Scientist: The target is a gas vesicle protein from Pseudomonas.

Target sequence: MSDNNNLAKQEPAGLAEYDLSKAKDFEWTGRSMDWFLQMLVRQANDLGVEVGITLTIGAGMISGTLISVESYFAQFADEYANSWPQEGREDIRSTFANLGVMTKTTGDDPKLLPPQYIHLKNVNVHAAGGLTCTGLTLWRGTLASVTGFNLGTLS

Starting binder: STLKKVIAWMVKYFEGGYYPEEAKAMLDQMKKDGADVAELFEKLLAAETAEEAIEVFRQFRAEYPGSEKAQIFGGNLKSTIEAVANN

The predicted pose of the binder on its target:
């Protein structure tokens, strides 16, 4: 019969609905980015709620306090501007702090981009052999690089 | 107060705010399983403590045993509420 040709170019309405459902499942199952972690990041950005979190990244773990993108860039701006000559320091600080303000507009429209980055403060880095780095004030990474997470911090 | 803000945000997020496509699909599956999502959200917004919010999730999961996706949805919300309440 001609069913194979119909399946190749055109399909009954029920098959299209089944294919879309499977495609969504496979897309989210095969993605490296966790929708639930994206939700927690957006909560931090929208409400400023900060929670302790531990991320699995590559062969190691990184733990700290989940913060908003605005808090991250404000603190980054302060730390980075201190490296500049006194003249111009405030211009540098305001420039980088404004990066956090400019990104807030993406959180007000549900059809715009979901968060792709995660920001931590008071960070510790752990490798398979133990704690590798402490005293990091800030950390920024891509959500795509996170393979797992749990709430709570490690020291 | 922080718990109330988080619950209100989660209700807004899943009713039509910002969320990933799979979270939307999980909510739609709960509706297809016959869950009264409006009643769930009204009860969550009325909760004063984490224990009250957790009891709402338990009652809804018991009344709407639904698909595995609906069970995971309720579990994720419960875990988020517990984490915020413990901070």
């Amino acid at each position: 019969m001609s069913d194979n040709n119909n399946l190749a170019k055109q399909e009954p309405a029920g098959l299209a609905e089944y294919d879309l459902s499977k495609a969504k499942d496979f897309e989210w199952t095969g993605r490296s980015m966790d929708w639930f972690l994206q939700m927690l990041v957006r909560q931090a950005n929208d409400l400023g709620v900060e929670v302790g979190i531990t991320l699995t990244i590559g062969a190691g773990m990184i733990s700290g306090t989940l913060i908003s993108v605005e808090s991250y860039f404000a603190q980054f701006a302060d730390e980075y501007a201190n490296s500049w000559p006194q003249e111009g320091r405030e211009d540098i600080r305001s420039t980088f702090a404004n990066l956090g303000v400019m990104t807030k507009t993406t959180g007000d429209d549900p059809k715009l981009l979901p968060p792709q980055y995660i920001h931590l403060k008071n960070v510790n880095v752990h490798a398979a052999g133990g704690l590798t780095c402490t005293g990091l004030t800030l950390w920024r990474g891509t959500l795509a690089s996170v393979t797992g997470f749990n709430l709570g911090t490690l020291s | 107060s922080t718990l109330k803000k988080v619950i209100a945000w989660m209700v807004k997020y899943f009713e039509g705010g910002y969320y990933p496509e799979e979270a939307k699909a999980m909510l739609d599956q709960m509706k297809k399983d016959g869950a009264d999502v409006a009643e769930l959200f009204e009860k969550l917004l009325a909760a004063e403590t984490a224990e009250e919010a957790i009891e709402v999730f338990r009652q809804f999961r018991a009344e709407y045993p639904g698909s595995e996706k609906a069970q995971i949805f309720g579990g994720n919300l419960k875990s988020t509420i517990e984490a915020v309440a413990n901070n």

Colleague: All structures and outcomes here are computed predictions, with no binding measured.

Scientist: Do W9Y and E22V favour or disfavour binding? The binder's Trp9, in helix 1, lies against target Met39, Arg42, Gln43, Asp46 and Leu47 and hydrogen-bonds to Asp46. Its Glu22, in helix 2, touches target Trp35.

Colleague: They strongly disfavour predicted binding, and no reliable complex emerges. Tyrosine may be too small to cover tryptophan's patch, though either replacement could be responsible.

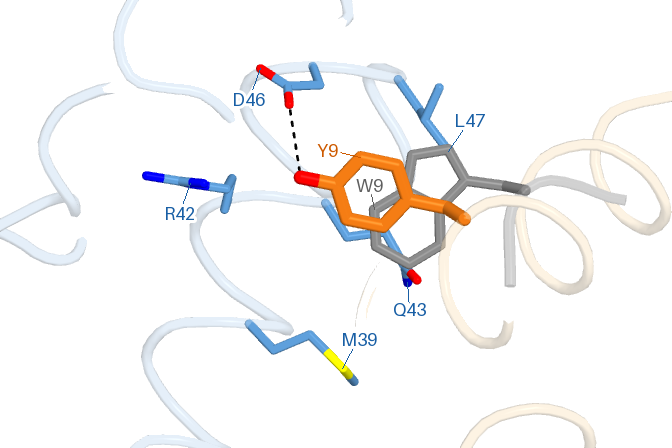
W9Y, with the old side chain gray, the new one orange, and target Met39, Arg42, Gln43, Asp46 and Leu47 blue. Each close-up shows one of several predicted models, with close polar atoms joined by dashes; only those that persist from model to model count as bonds in the text.

Scientist: True or false: Y13L with K69R would boost affinity. Binder Tyr13, in helix 1, meets target Met39 and Arg42, while Lys69, in helix 5, has no regular partner.

Colleague: False; predicted affinity drops sharply, and the binder's placement becomes uncertain. K69R is conservative, so losing the aromatic ring against the target's methionine and arginine is the likelier cause.

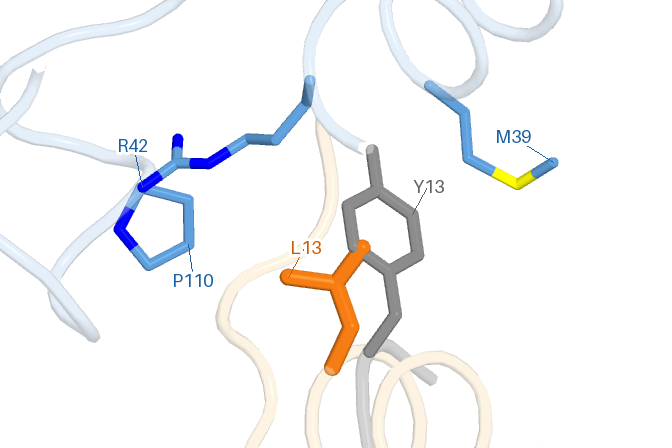
Y13L beside target Met39, Arg42 and Pro110.

Scientist: Is the F14Y, Y18V, E21L variant a stronger binder? Binder Phe14, in helix 1, touches target Trp35 and Met39. The following loop's Tyr18 touches target Arg42 and Asp109, and helix 2's Glu21 makes no lasting contact.

Colleague: No, it is predicted to be much weaker, with no dependable fit. A hydroxyl at binder position 14 may suit its greasy neighbours poorly, but the effects cannot be separated.

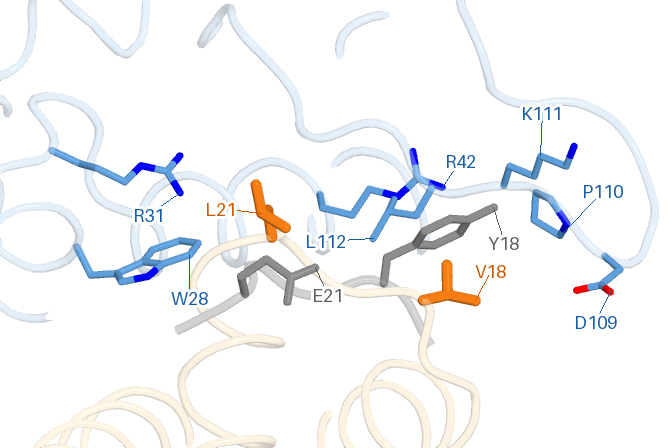
Y18V and E21L with target residues including Trp28, Arg31, Arg42 and Asp109.

Scientist: E55A in helix 4 and G74A in helix 5: keep or toss? Neither original binder residue consistently touches the target.

Colleague: Keep; predicted binding improves greatly, and this becomes the parent for further variants. Neither alanine holds a target contact, but binder Leu77 now meets target Met39, and binder Tyr18's backbone hydrogen-bonds to target Arg42. Alanine favours helices more than glycine does, so G74A may steady helix 5, although E55A could contribute.

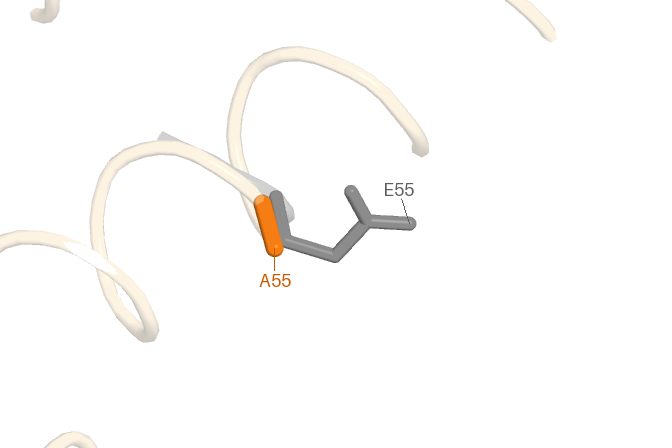
E55A, with the old binder overlaid on the new pose and no target residue near enough to draw.

Scientist: How do M10S and L77S affect binding? Binder Met10, in helix 1, grazes target Gln43, and Leu77, in helix 5, rests on target Met39.

Colleague: They heavily disfavour it in the prediction, leaving no trustworthy arrangement. Small, polar serines probably remove hydrophobic packing, at the interface or within the binder.

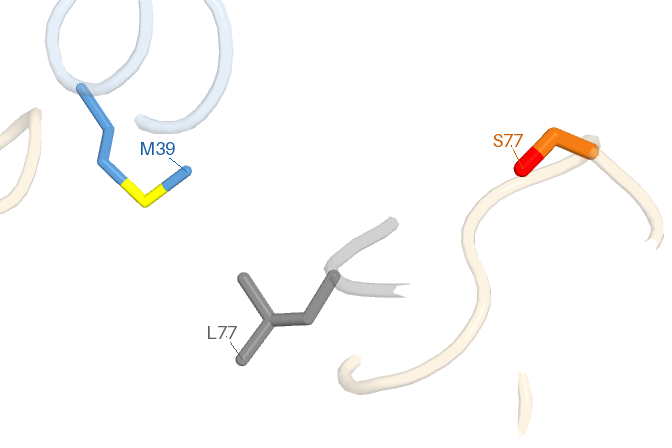
L77S near target Met39, overlaid on the parent's pose.

Scientist: True or false: N76W, T80Q and A83W would raise affinity. Along binder helix 5, Asn76 touches target Phe36, Thr80 touches target Leu40, and Ala83 touches target Val51 and Leu151.

Colleague: False; computed affinity falls far below the parent's, and the docking is unresolved. Two tryptophans may overcrowd a face that fits with short side chains.

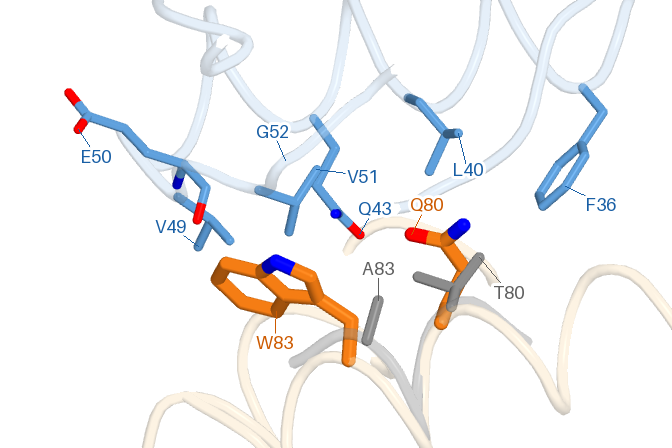
A83W and T80Q on the parent's pose, near target Phe36, Leu40, Gln43 and Val51.

Scientist: Do F14W, E22Y and T80W make a stronger binder? In the parent, Phe14 meets target Trp35 and Met39, Glu22 meets target Trp35, and Thr80 meets target Leu40.

Colleague: No, a far weaker one is predicted. Binder Trp14 keeps both partners, Tyr22 adds a hydrogen bond to target Met33's backbone, and Trp80 reaches target Phe36, Leu40 and Gln43. These contacts don't explain the loss; perhaps the extra bulk strains the fit.

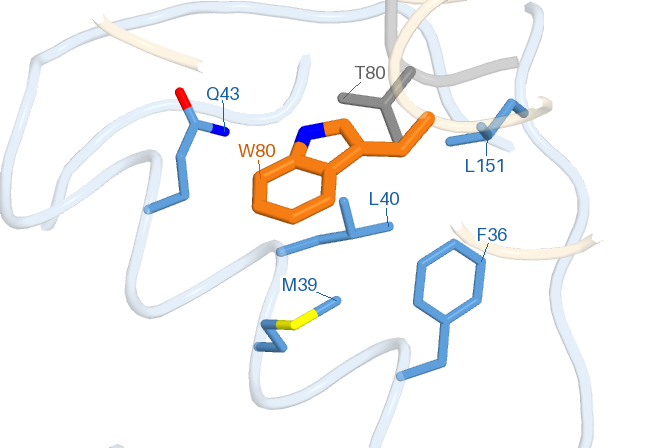
T80W among target Phe36, Met39, Leu40, Gln43 and Leu151.

Scientist: Keep or toss W9Q with A23Y? Binder Trp9 spans the target helix from Met39 to Leu47, and Ala23, in binder helix 2, sits against target Trp35.

Colleague: Toss; modelled binding is much worse, with no convincing complex. Glutamine can hydrogen-bond but lacks tryptophan's broad ring, and tyrosine may not fit in alanine's space.

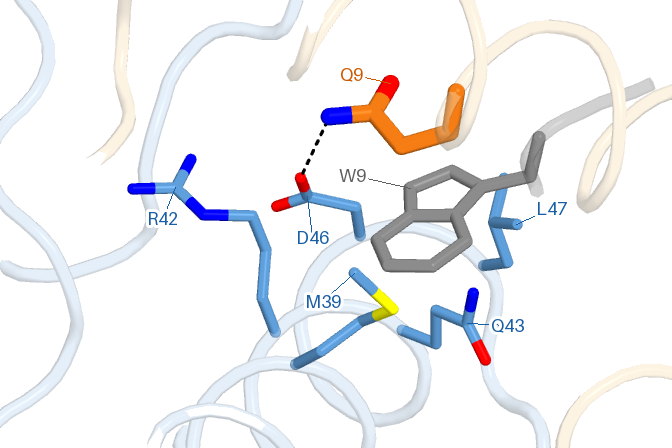
W9Q beside target Met39, Arg42, Gln43, Asp46 and Leu47.

Scientist: Comment on whether Y18I, E22D and N87D favour binding. Binder Tyr18 touches target Pro110 and bonds through its backbone to target Arg42. Binder Glu22 touches target Trp35, and the binder's terminal Asn87 hydrogen-bonds to target Glu50's backbone.

Colleague: They are predicted to disfavour it severely, and the new contacts are uncertain. Aspartate lacks asparagine's hydrogen-bond donor and could be repelled by target Glu50, though the other replacements may matter too.

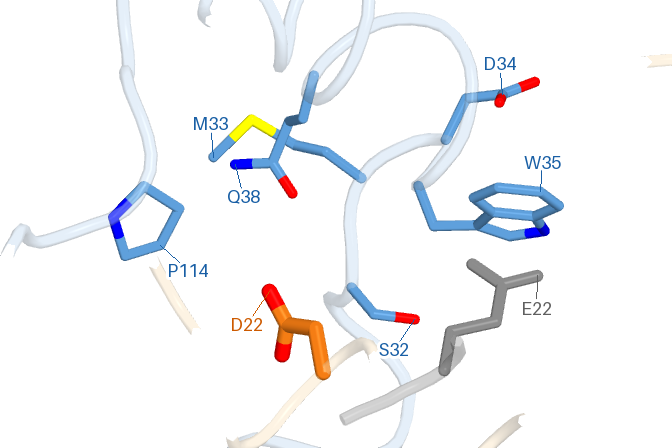
E22D on the parent's pose, near target Met33, Asp34, Trp35 and Gln38.

Scientist: True or false: K24R, A35V and K69N would boost affinity. These binder positions lie in helix 2, a loop and helix 5, respectively, all without persistent target contacts.

Colleague: True, predicted affinity goes up, and this variant becomes the parent. The new residues have no regular target partners either, so direct contacts don't explain the gain. An effect on the binder's own fold is possible.

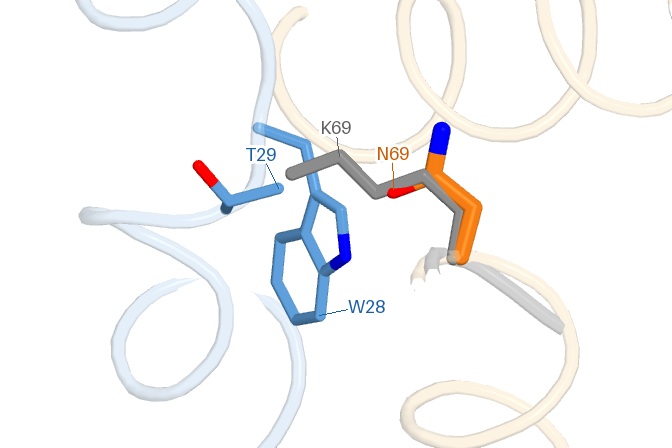
K69N near target Trp28 and Thr29, with the old binder overlaid on the new pose.

Scientist: Is the V6L, Y13W, A83L variant stronger? Binder Val6, in helix 1, touches target Gln43, Tyr13 touches target Met39 and Arg42, and Ala83 touches target Val51.

Colleague: No, it is expected to bind far more weakly, and cannot be placed reliably. Each replacement enlarges an interface side chain, so together they may push the surfaces apart.

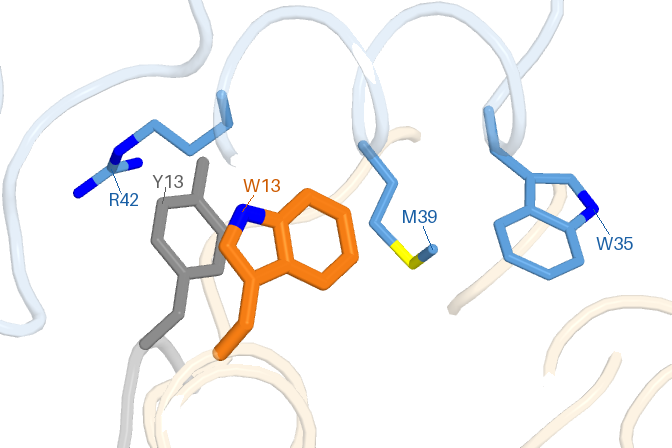
Y13W beside target Trp35, Met39 and Arg42.

Scientist: V6H with Y18R: keep or toss? Binder Val6 meets target Gln43. Binder Tyr18 now lies along target Asp108, Asp109 and Pro110, hydrogen-bonding to Asp108's backbone.

Colleague: Toss; predicted binding worsens. Binder His6 hydrogen-bonds to target Gln43, and Arg18 forms a salt bridge with target Asp46 but approaches the target's similarly positive Arg42. The binder shifts: its Thr80 and Ala83 gain target Phe36 and Leu151, while its Phe73 and Asn76 lose target Trp35 and its Leu77 loses target Met39. Repulsion and lost packing plausibly outweigh the gains.

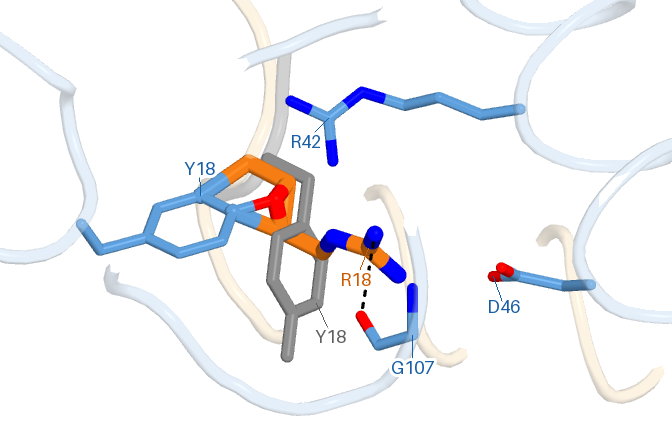
Y18R near target Arg42, Asp46 and Gly107, with the old binder overlaid on the new pose.

Scientist: Do I72L, A83I and V84L favour or disfavour binding? In binder helix 5, Ile72 brushes target Ser32, Ala83 meets target Val51, and Val84 skims target Gln43, Val49 and Val51.

Colleague: They disfavour modelled binding. Binder Ile83 reaches target Val51 and Leu151, Leu84 makes only glancing contact, and Leu72 has no stable partner. Binder Thr80 gains target Phe36, but binder Phe73 and Asn76 again lose target Trp35. Bulk at one end of the helix may loosen the other.

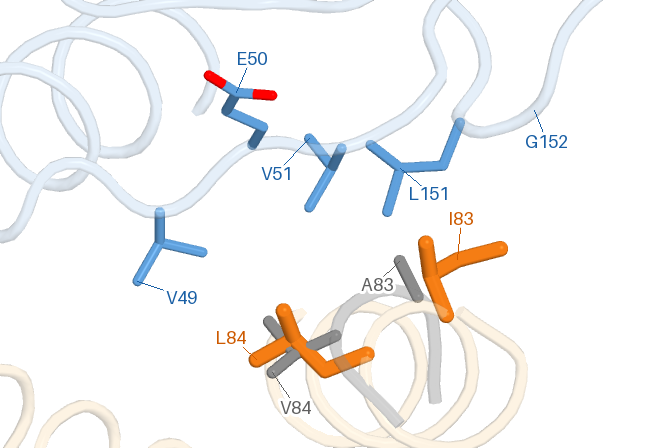
A83I and V84L near target Val49, Val51 and Leu151, with the old binder overlaid on the new pose.

Scientist: True or false: K5E, L77K and T80K would increase affinity. Binder Lys5, in helix 1, just reaches target Leu47, while binder Leu77 and Thr80 cover target Met39 and Leu40.

Colleague: False; predicted affinity drops steeply, with no credible binding arrangement. Burying charged lysines against that hydrophobic patch is probably costly.

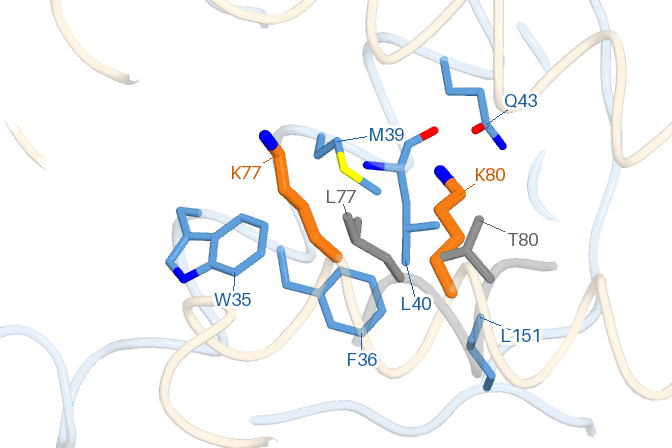
T80K and L77K on the parent's pose, near target Trp35, Phe36, Met39 and Leu40.

Scientist: Is the W9E, V84F variant a stronger binder? Binder Trp9 covers its patch around target Gln43 and bonds to target Asp46. Binder Val84 lightly touches target Gln43, Val49 and Val51.

Colleague: No, it is computed to be much weaker, and its position is uncertain. Glutamate gives up the ring and brings negative charge towards target Asp46, a likely penalty. Phenylalanine may add crowding.

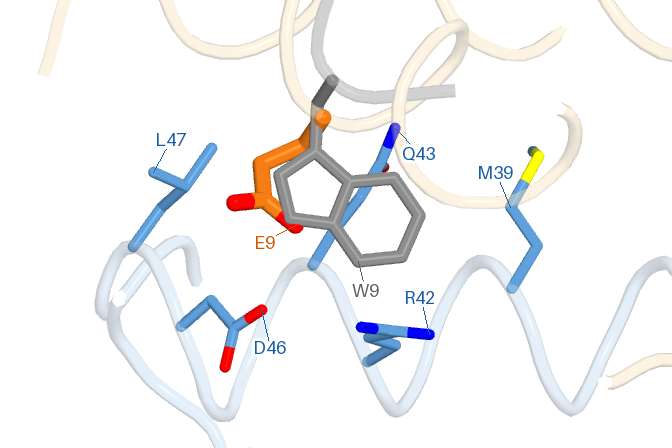
W9E beside target Met39, Arg42, Gln43, Asp46 and Leu47.

Scientist: Keep or toss Y18N with N69K? Binder Tyr18 contacts the target loop from Asp108 to Pro110, and binder Asn69 has no consistent partner.

Colleague: Either; predicted binding is about level, so the parent stays. Binder Asn18 gives up the loop contacts but bonds through its backbone to target Arg42, and binder Phe73 loses target Trp35. The tyrosine ring seems dispensable here, unless the two replacements offset each other.

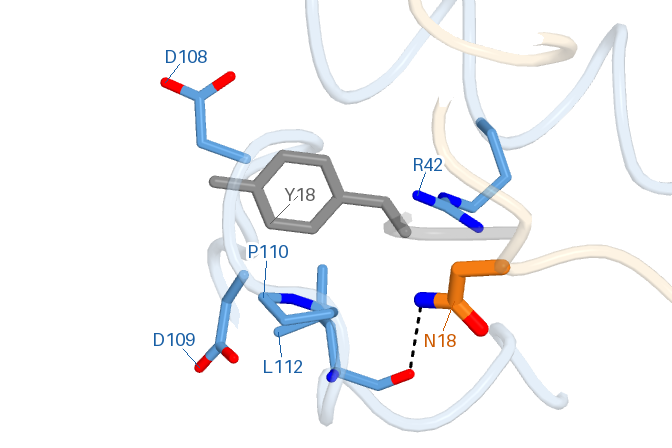
Y18N beside target Arg42, Asp108, Asp109 and Pro110.

Scientist: Comment on how W9E with A23Q affects binding. Binder Trp9 lies over target Met39, Arg42, Gln43, Asp46 and Leu47, and binder Ala23 adjoins target Trp35.

Colleague: The pair strongly disfavours predicted binding, giving no well-defined complex. Losing tryptophan's packing is again a likely cause, and glutamine may crowd target Trp35.

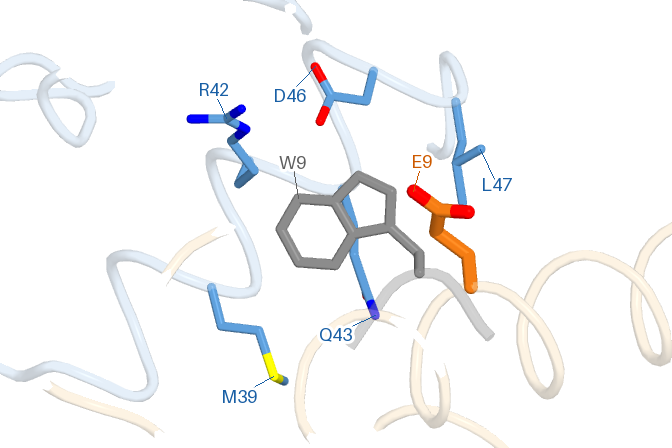
W9E with target Met39, Arg42, Gln43, Asp46 and Leu47.

Scientist: Which design comes out best overall?

Colleague: The one carrying E55A, G74A, K24R, A35V and K69N, which is predicted to bind far better than the start, with a confidently modelled interface.

Final sequence: STLKKVIAWMVKYFEGGYYPEEARAMLDQMKKDGVDVAELFEKLLAAETAEEAIAVFRQFRAEYPGSENAQIFAGNLKSTIEAVANN

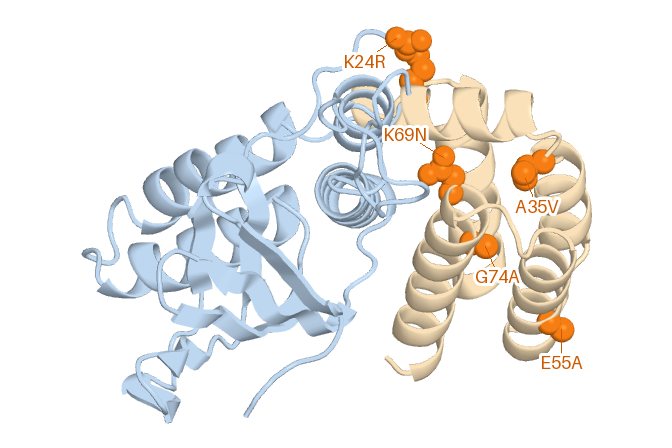
The final complex, with the target pale blue, the binder pale orange, and side chains that differ from the start as orange spheres.

Scientist: What does this target want from a binder?

Colleague: The predictions favour aromatic residues on binder helix 1: Trp9 spanning target Met39 to Leu47 and bonding to Asp46, Tyr13 against target Met39 and Arg42, and Phe14 against target Trp35 and Met39. Every variant changing one of these fares much worse, though always with other replacements alongside.

Around them, the predictions favour a close fit. Binder Pro20, Ala23, Met26, Phe73 and Asn76 surround target Trp35. Helix 5 appears to need hydrophobic Leu77 on target Met39, and compact, uncharged residues at 76, 80 and 83 facing target Phe36, Leu40 and Val51. Binder position 18 seems to accept tyrosine or asparagine.

The predicted gains come from positions without direct contacts, possibly by supporting the fold. At the interface, the predictions argue against added bulk, polar or charged residues on hydrophobic patches, and like charges near target Arg42 or Asp46.